The binder covered a patch of strands and loops on a Rieske domain-containing protein from an unclassified Meiothermus. The strands offered leucine and valine side chains, while the loops presented small residues, two histidines, a tyrosine and a glutamate.

Target sequence: MKRRLLLKGLLGLWAGPGAAQQPRVRVAAVSQFPEVGSYVNFSYLNRPATVIRVAKPPHITPQYLQAGPDVYLSGYLRECPHNGCEVRFHPSASTLLVCYCHGSLFRRADGRLEAGVAGEDLPGLRLELEGEDVVVVGLANPA

The starting binder, a 113-residue nanobody: QVQLQESGGGLVQPGGSLRLSCAASGTKSILIANGWYRQAPGKERELVASIFVFEFTFYAESVEGRFTISRDNVKNTLYLQMNSLKPEDTAMYYCRDLESGSWGQGTQVTVSS

The predicted pose of the binder on its target:
Amino acid sequence: MKRRLLLKGLLGLWAGPGAAQQPRVRVAAVSQFPEVGSYVNFSYLNRPATVIRVAKPPHITPQYLQAGPDVYLSGYLRECPHNGCEVRFHPSASTLLVCYCHGSLFRRADGRLEAGVAGEDLPGLRLELEGEDVVVVGLANPA
Amino acid sequence: QVQLQESGGGLVQPGGSLRLSCAASGTKSILIANGWYRQAPGKERELVASIFVFEFTFYAESVEGRFTISRDNVKNTLYLQMNSLKPEDTAMYYCRDLESGSWGQGTQVTVSS
Repeated sequence: MKRRLLLKGLLGLWAGPGAAQQPRVRVAAVSQFPEVGSYVNFSYLNRPATVIRVAKPPHITPQYLQAGPDVYLSGYLRECPHNGCEVRFHPSASTLLVCYCHGSLFRRADGRLEAGVAGEDLPGLRLELEGEDVVVVGLANPA
Repeated sequence: QVQLQESGGGLVQPGGSLRLSCAASGTKSILIANGWYRQAPGKERELVASIFVFEFTFYAESVEGRFTISRDNVKNTLYLQMNSLKPEDTAMYYCRDLESGSWGQGTQVTVSS
């Protein structure tokens, strides 16, 4: 349940209060993901985020974007569900993302919690192609 | 491909101690991210403890303060020191390499008087 409440305010112009309207943000060209394990870190809604090229998933879900014959991308917010700490890449752990506050480990391939206190998987991102560009269009929470 | 072999399980009385070992082979000499899991009959396998580079550790609340995970990079071995054992700790214990997802075969721990 990640919703922004409408600010009561003096500004007069609002995008509206709905969680259904989420900005589109250009991440990178597909060419910036030359191999499995390539990633681009960025901000989405002022929150740390990433898009990762992953191996072909065994099951297609809305979190994946197929950007070429063997190009599969998955995106996540890099916020630990436990307490909001930043989740990072570690050079010694090529298949995992790590929360450095308490050591929760998440799989790069699908964002699932492997170990730790987080209690939840990483929030996913919905991705689309616009031309040759990877674009985040919202959160991937189809449940 | 990592191959994992647990040892050190057995029967122990409440309040006793055991030390589980998990020898890793078929890969590099250093384990990076590892966990111990347990499964009691009729229950799902649950994480008991994990360790990640620079000795980040995590413990399930039910074992905090009683169990200690560690590893020896020279022997390429993961350990679980289990102290103050209780009947509810009875389970099959598995080690796992979190990077590859590989599991060991398990070692039984039984705590009963």

Residues are numbered sequentially along each chain, without an antibody numbering scheme. All structures and effects on binding described here were computed by a prediction model, and none was measured in a laboratory.

At the start, the binder's CDR1 met target S92 and A93, while CDR2 stretched across target H90, V98, Y100 and L105. In CDR3, R96 formed a salt bridge with target E114, and E99 hydrogen-bonded to target S94 and T95. All mutations were made in the binder.

## Candidate 1: A33I

With A33I, predicted binding deteriorated sharply versus the starting design. A33, in CDR1, had only grazed target L96 and L105. Isoleucine would seem to suit those nonpolar neighbours, but the variant could not be placed reliably, so no new contacts explained the loss. The starting design was kept.

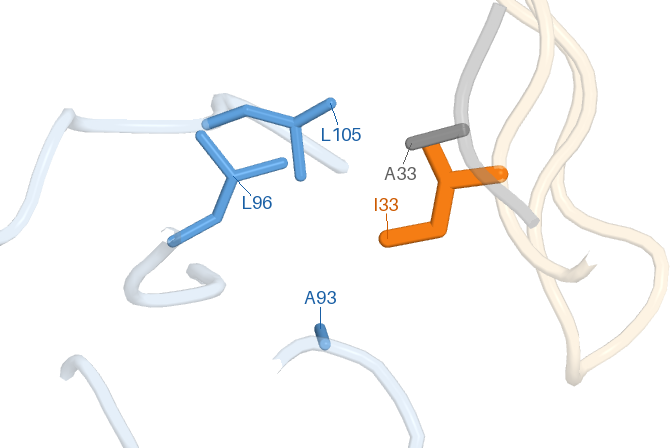
A33I beside target A93, L96 and L105, with the old side chain in gray, the new one in orange and target residues in blue. Here and below, any dashes link polar atoms that lie close in one sampled model; a bond that most other predictions lack is treated as absent in the text.

## Candidate 2: F52I/L98F/E99D

The F52I/L98F/E99D variant was predicted to bind more strongly than the starting design. In CDR3, L98 had merely brushed the surface, whereas F98 packed against target L105, E114 and A115, perhaps filling space that leucine left open. D99 preserved the glutamate's hydrogen bonds. In CDR2, I52 kept target L105 but exchanged H90, A93 and V98 for G103, and binder F58 lost target G116. The mutations' contributions could not be separated, and all three were carried forward.

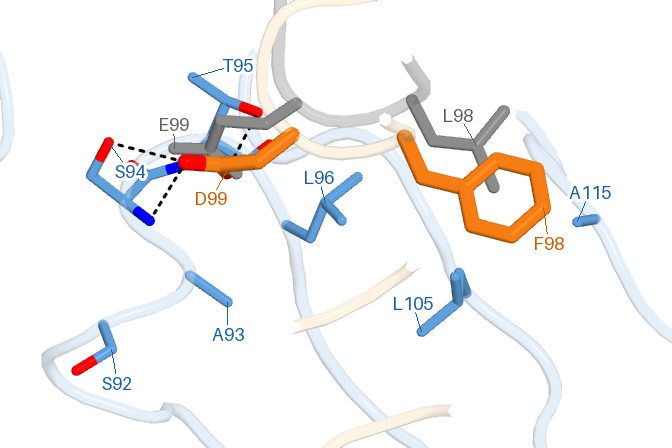
E99D and L98F near target S94, T95, L105 and A115.

## Candidate 3: L31D/V53G/F58L

Per the model, L31D/V53G/F58L lowered affinity relative to the best design so far, and it was dropped. Glycine removed the CDR2 side chain that had rested on target H90 and Y100, a plausible cost. D31 made only a glancing contact with target S92, while L58 kept target V117 and added G116.

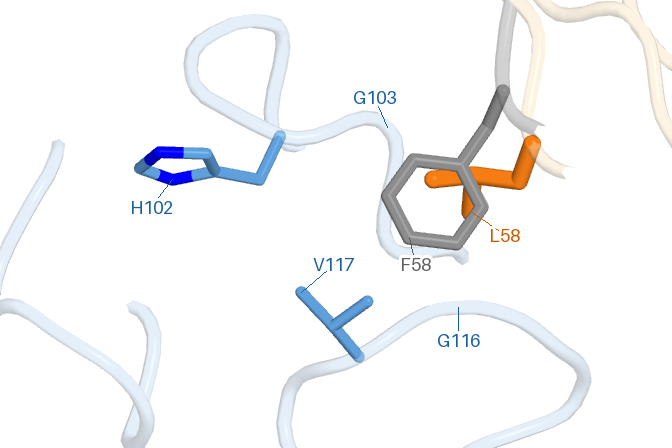
F58L near target H102, G103, G116 and V117.

## Candidate 4: F54L/F98D/D99R

F54L/F98D/D99R rendered the binder far less sticky in the prediction, with no dependable pose, and was discarded. Binder F54 had made no lasting contact. The CDR3 changes looked more disruptive: one put a charge where a ring had covered target L105, and the other replaced a hydrogen-bond acceptor with a long, positive donor.

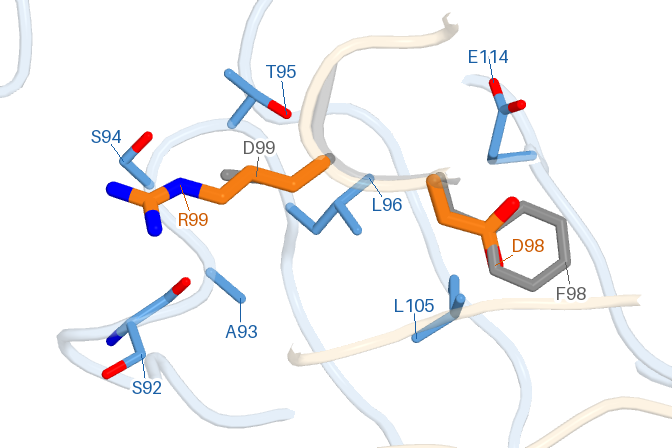
D99R and F98D, laid onto the earlier design's pose, near target S94, T95, L105 and E114.

## Candidate 5: I32T/F56I/F98W

With I32T/F56I/F98W, modelled binding fell far below that of the best design so far, which was retained. Binder I32 had lain against target S92 and A93, and binder F56 against target Y100. Smaller residues may have weakened that packing, or tryptophan may have been too bulky at 98, but no reliable complex emerged to decide the matter.

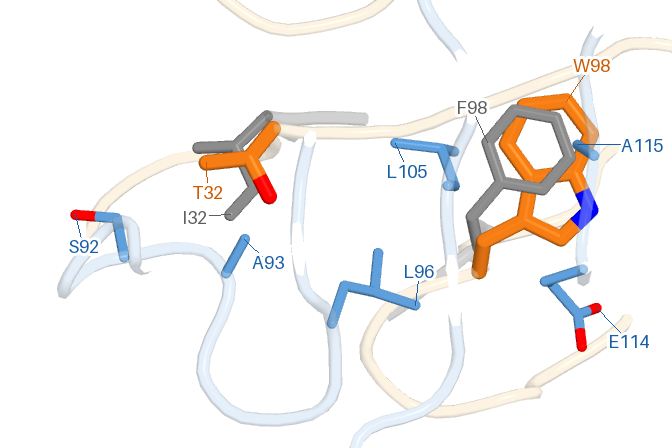
F98W and I32T near target S92, A93, L105 and A115.

## Candidate 6: A33I

A33I was assessed again, now alongside F52I/L98F/E99D, and its predicted binding was stronger than that of the best design so far. Where alanine had scarcely reached the surface, I33 packed against target A93, L96 and L105. Binder I52 gave up target L105 and gained Y100.

The mutation was carried forward. Its contrast with candidate 1 showed that a side chain's value depended on its neighbours; possibly the removal of the F52 ring had made room.

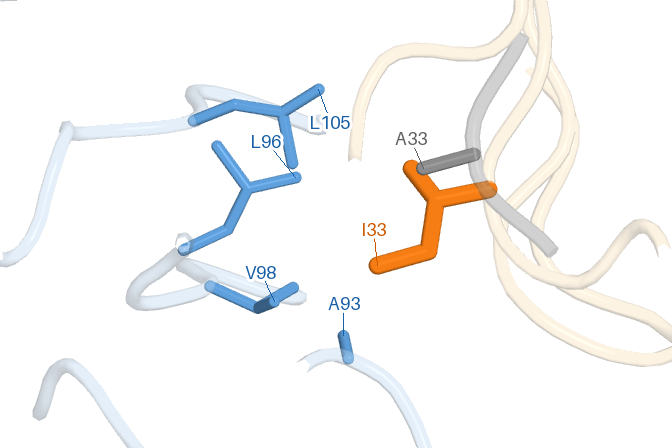
A33I near target A93, L96, V98 and L105.

## Candidate 7: L31E/F98L/D99E

According to the model, L31E/F98L/D99E greatly lowered affinity, and it was not kept. No trustworthy pose was found. Glutamate at 99 had already made the same hydrogen bonds as aspartate, so suspicion fell more on losing the ring against target L105 and A115, or on the new charge in CDR1.

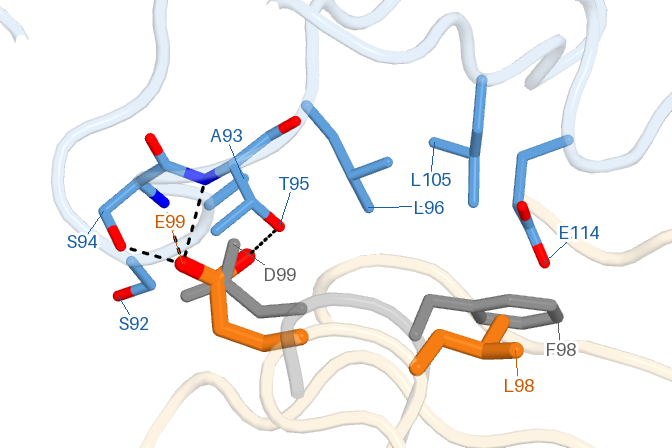
D99E and F98L near target S94, T95, L96 and L105.

## Candidate 8: I33T/I52P/F58L

I33T/I52P/F58L left the binder with a much weaker predicted grip and no settled position, and was rejected. Binder I33 had covered the target's leucines, while I52 had met target V98, Y100 and G103, and F58 target H102 and G103. Adding polarity, constraining the backbone and removing a ring together may have undone this largely nonpolar packing.

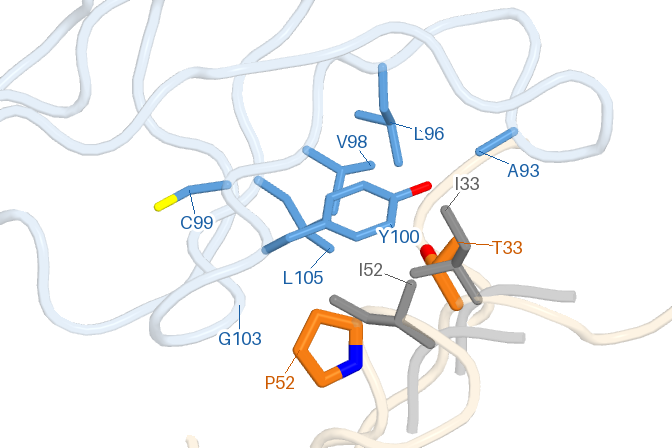
I52P and I33T near target L96, V98, Y100 and L105.

## Candidate 9: I52L/V53L/D99R

With I52L/V53L/D99R, computed binding deteriorated steeply versus the best design so far, which stood. The leucines reshaped side chains that had met target V98, Y100 and H90 but kept them nonpolar. As in candidate 4, arginine replaced the carboxylate facing target S94 and T95, a likely cost, although the pose was too uncertain to confirm it.

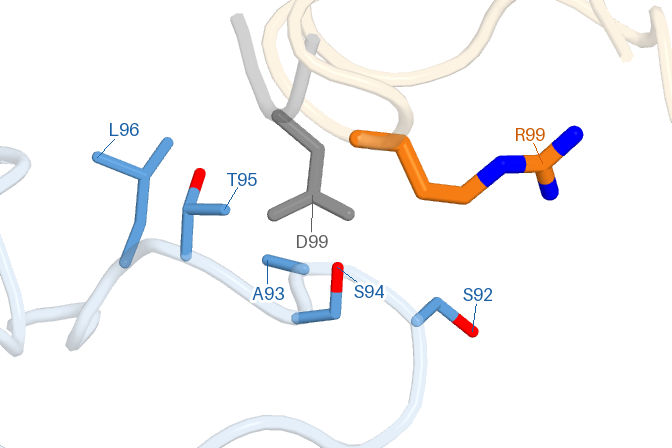
D99R near target A93, S94 and T95.

## Candidate 10: L31D

L31D was assessed alone, and its predicted binding was weaker than that of the best design so far. L31 had no persistent target contact, D31 just skimmed target S92, and binder F58 gained target Y100. These contacts did not explain the decline. Leucine was retained.

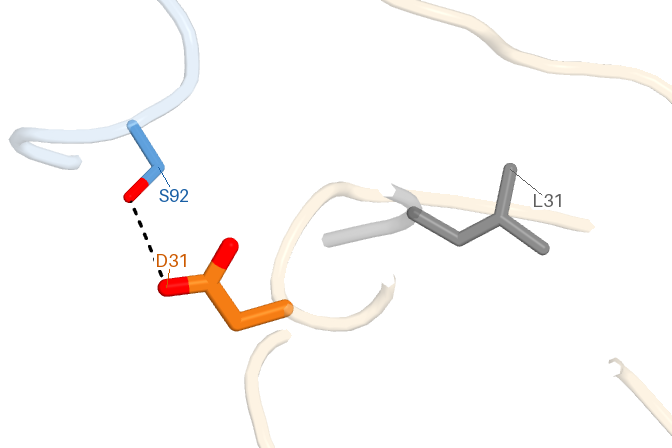
L31D near target S92, with the old binder laid onto the new pose.

## Candidate 11: I33L/F58L/F98H

Per the model, I33L/F58L/F98H cut affinity severely, leaving no credible pose, and it was set aside. Binder I33 and F98 had both pressed on target L105. Different branching in one and a more polar ring in the other may have spoiled that fit, while F58L removed the ring beside target H102.

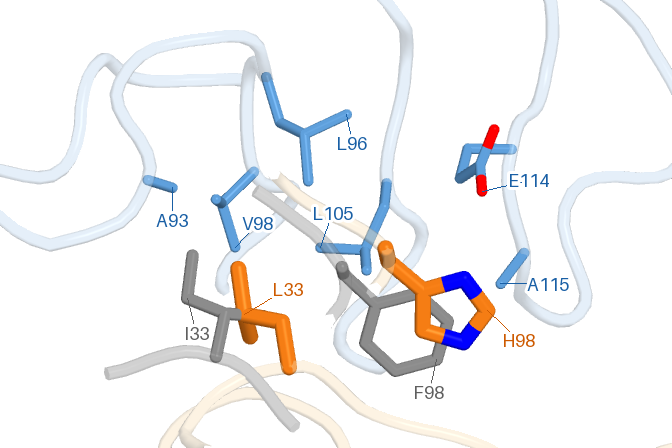
F98H and I33L near target L96, L105 and A115.

## Candidate 12: I32F/F58L/D99G

I32F/F58L/D99G made the binder far less adherent in the prediction and was discarded. Its placement was unresolved. Glycine had no side chain to hydrogen-bond with target S94 and T95, and phenylalanine may have crowded target S92, but neither effect could be separated from that of F58L.

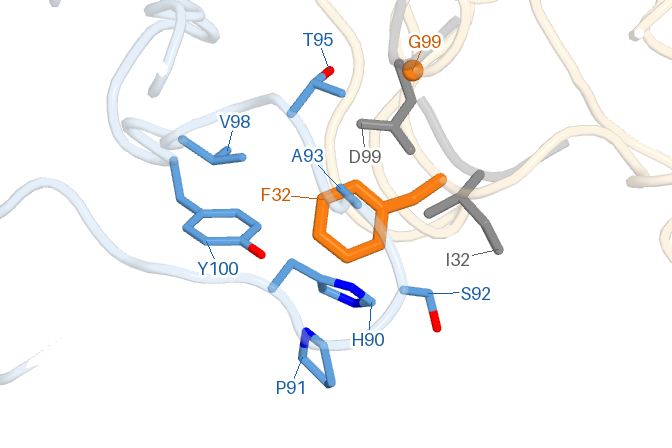
D99G and I32F, laid onto the earlier design's pose, near target S92, A93 and T95.

## Candidate 13: V53D/F54P/D99E

With V53D/F54P/D99E, predicted binding improved over the best design so far. V53 had simply rested against target H90; D53 kept that contact and added a hydrogen bond, a natural pairing of carboxylate and imidazole. E99 maintained the hydrogen bonds to target S94 and T95 and added packing against S94. P54, like the phenylalanine before it, had no steady partner on the target.

Elsewhere, binder I33 lost target A93, and binder I52 lost target G103. All three mutations were carried forward, though none could be credited alone.

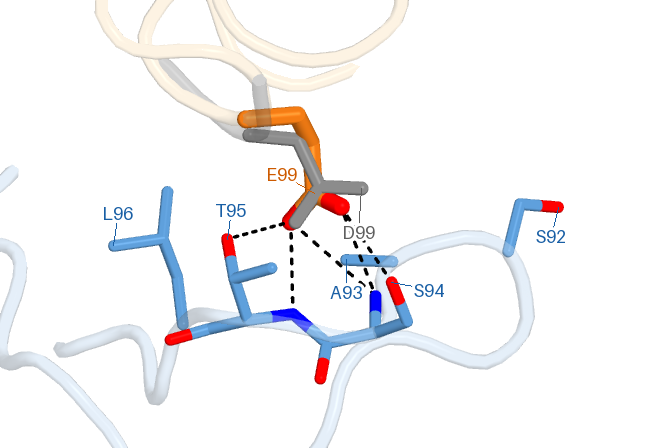
D99E near target A93, S94 and T95.

## Candidate 14: E99I

The E99I variant was predicted to bind far more weakly than the best design so far. Glutamate had hydrogen-bonded to both the backbone and side chains of target S94 and T95, whereas isoleucine retained only packing against target A93. A new hydrogen bond from binder D53 to target Y100 did not compensate. This single mutation gave the clearest evidence that the polar network mattered, and E99 stayed.

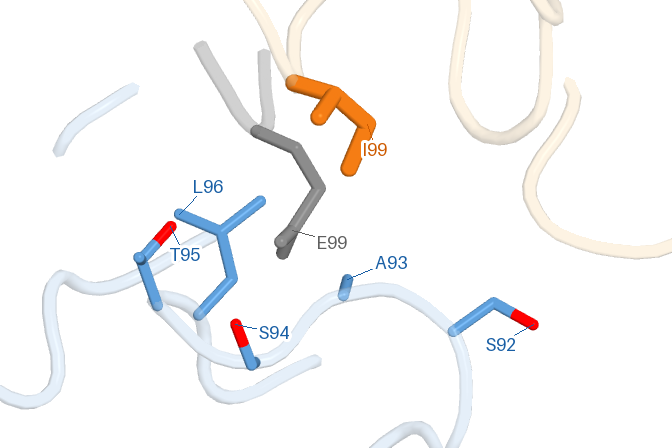
E99I near target A93, S94 and T95.

## Candidate 15: I32L/I52Y/F56T

By the model's estimate, I32L/I52Y/F56T greatly reduced affinity, and it was not adopted. L32 still met target S92, and T56 still met target Y100. Y52 even added packing on target G103 and L105 and a hydrogen bond to the G103 backbone. The contacts therefore did not account for the loss.

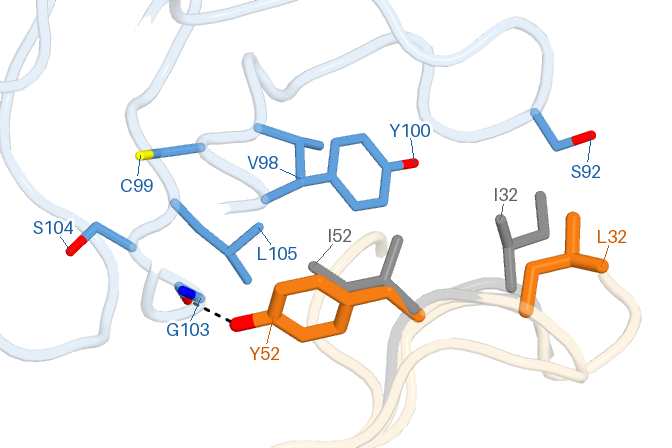
I52Y and I32L near target S92, Y100, G103 and L105.

## What the target favored

The overall best was candidate 13, which carried A33I/F52I/V53D/F54P/L98F, with glutamate restored at 99. It was predicted to bind far better than the start, through a confidently modelled interface.

Final sequence: QVQLQESGGGLVQPGGSLRLSCAASGTKSILIINGWYRQAPGKERELVASIIDPEFTFYAESVEGRFTISRDNVKNTLYLQMNSLKPEDTAMYYCRDFESGSWGQGTQVTVSS

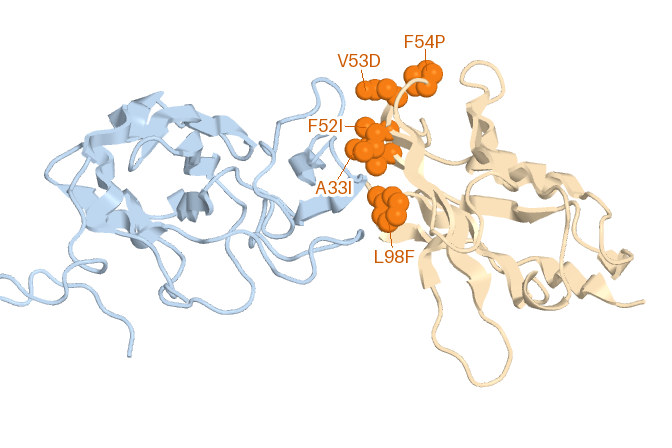
The final complex, with the target in pale blue, the binder in pale orange and side chains that differ from the start as orange spheres.

The predictions favored nonpolar packing supported by polar anchors. The best-supported anchor was glutamate or aspartate at binder position 99, facing target S94 and T95. Binder D53 paired with target H90, and binder R96, never varied, with target E114. For packing, the preferred binder placed I33 and F98 on target L105, I52 on target V98 and Y100, the F56 and F58 rings on target Y100, and I32 on target S92.

The predictions disfavored removing the acid at binder position 99, introducing one at 31, or placing isoleucine at 33 among its original neighbours. Candidates that replaced I32, I33, I52, F56, F58 or F98 also fared worse, but each carried several mutations, so those individual preferences remained less certain.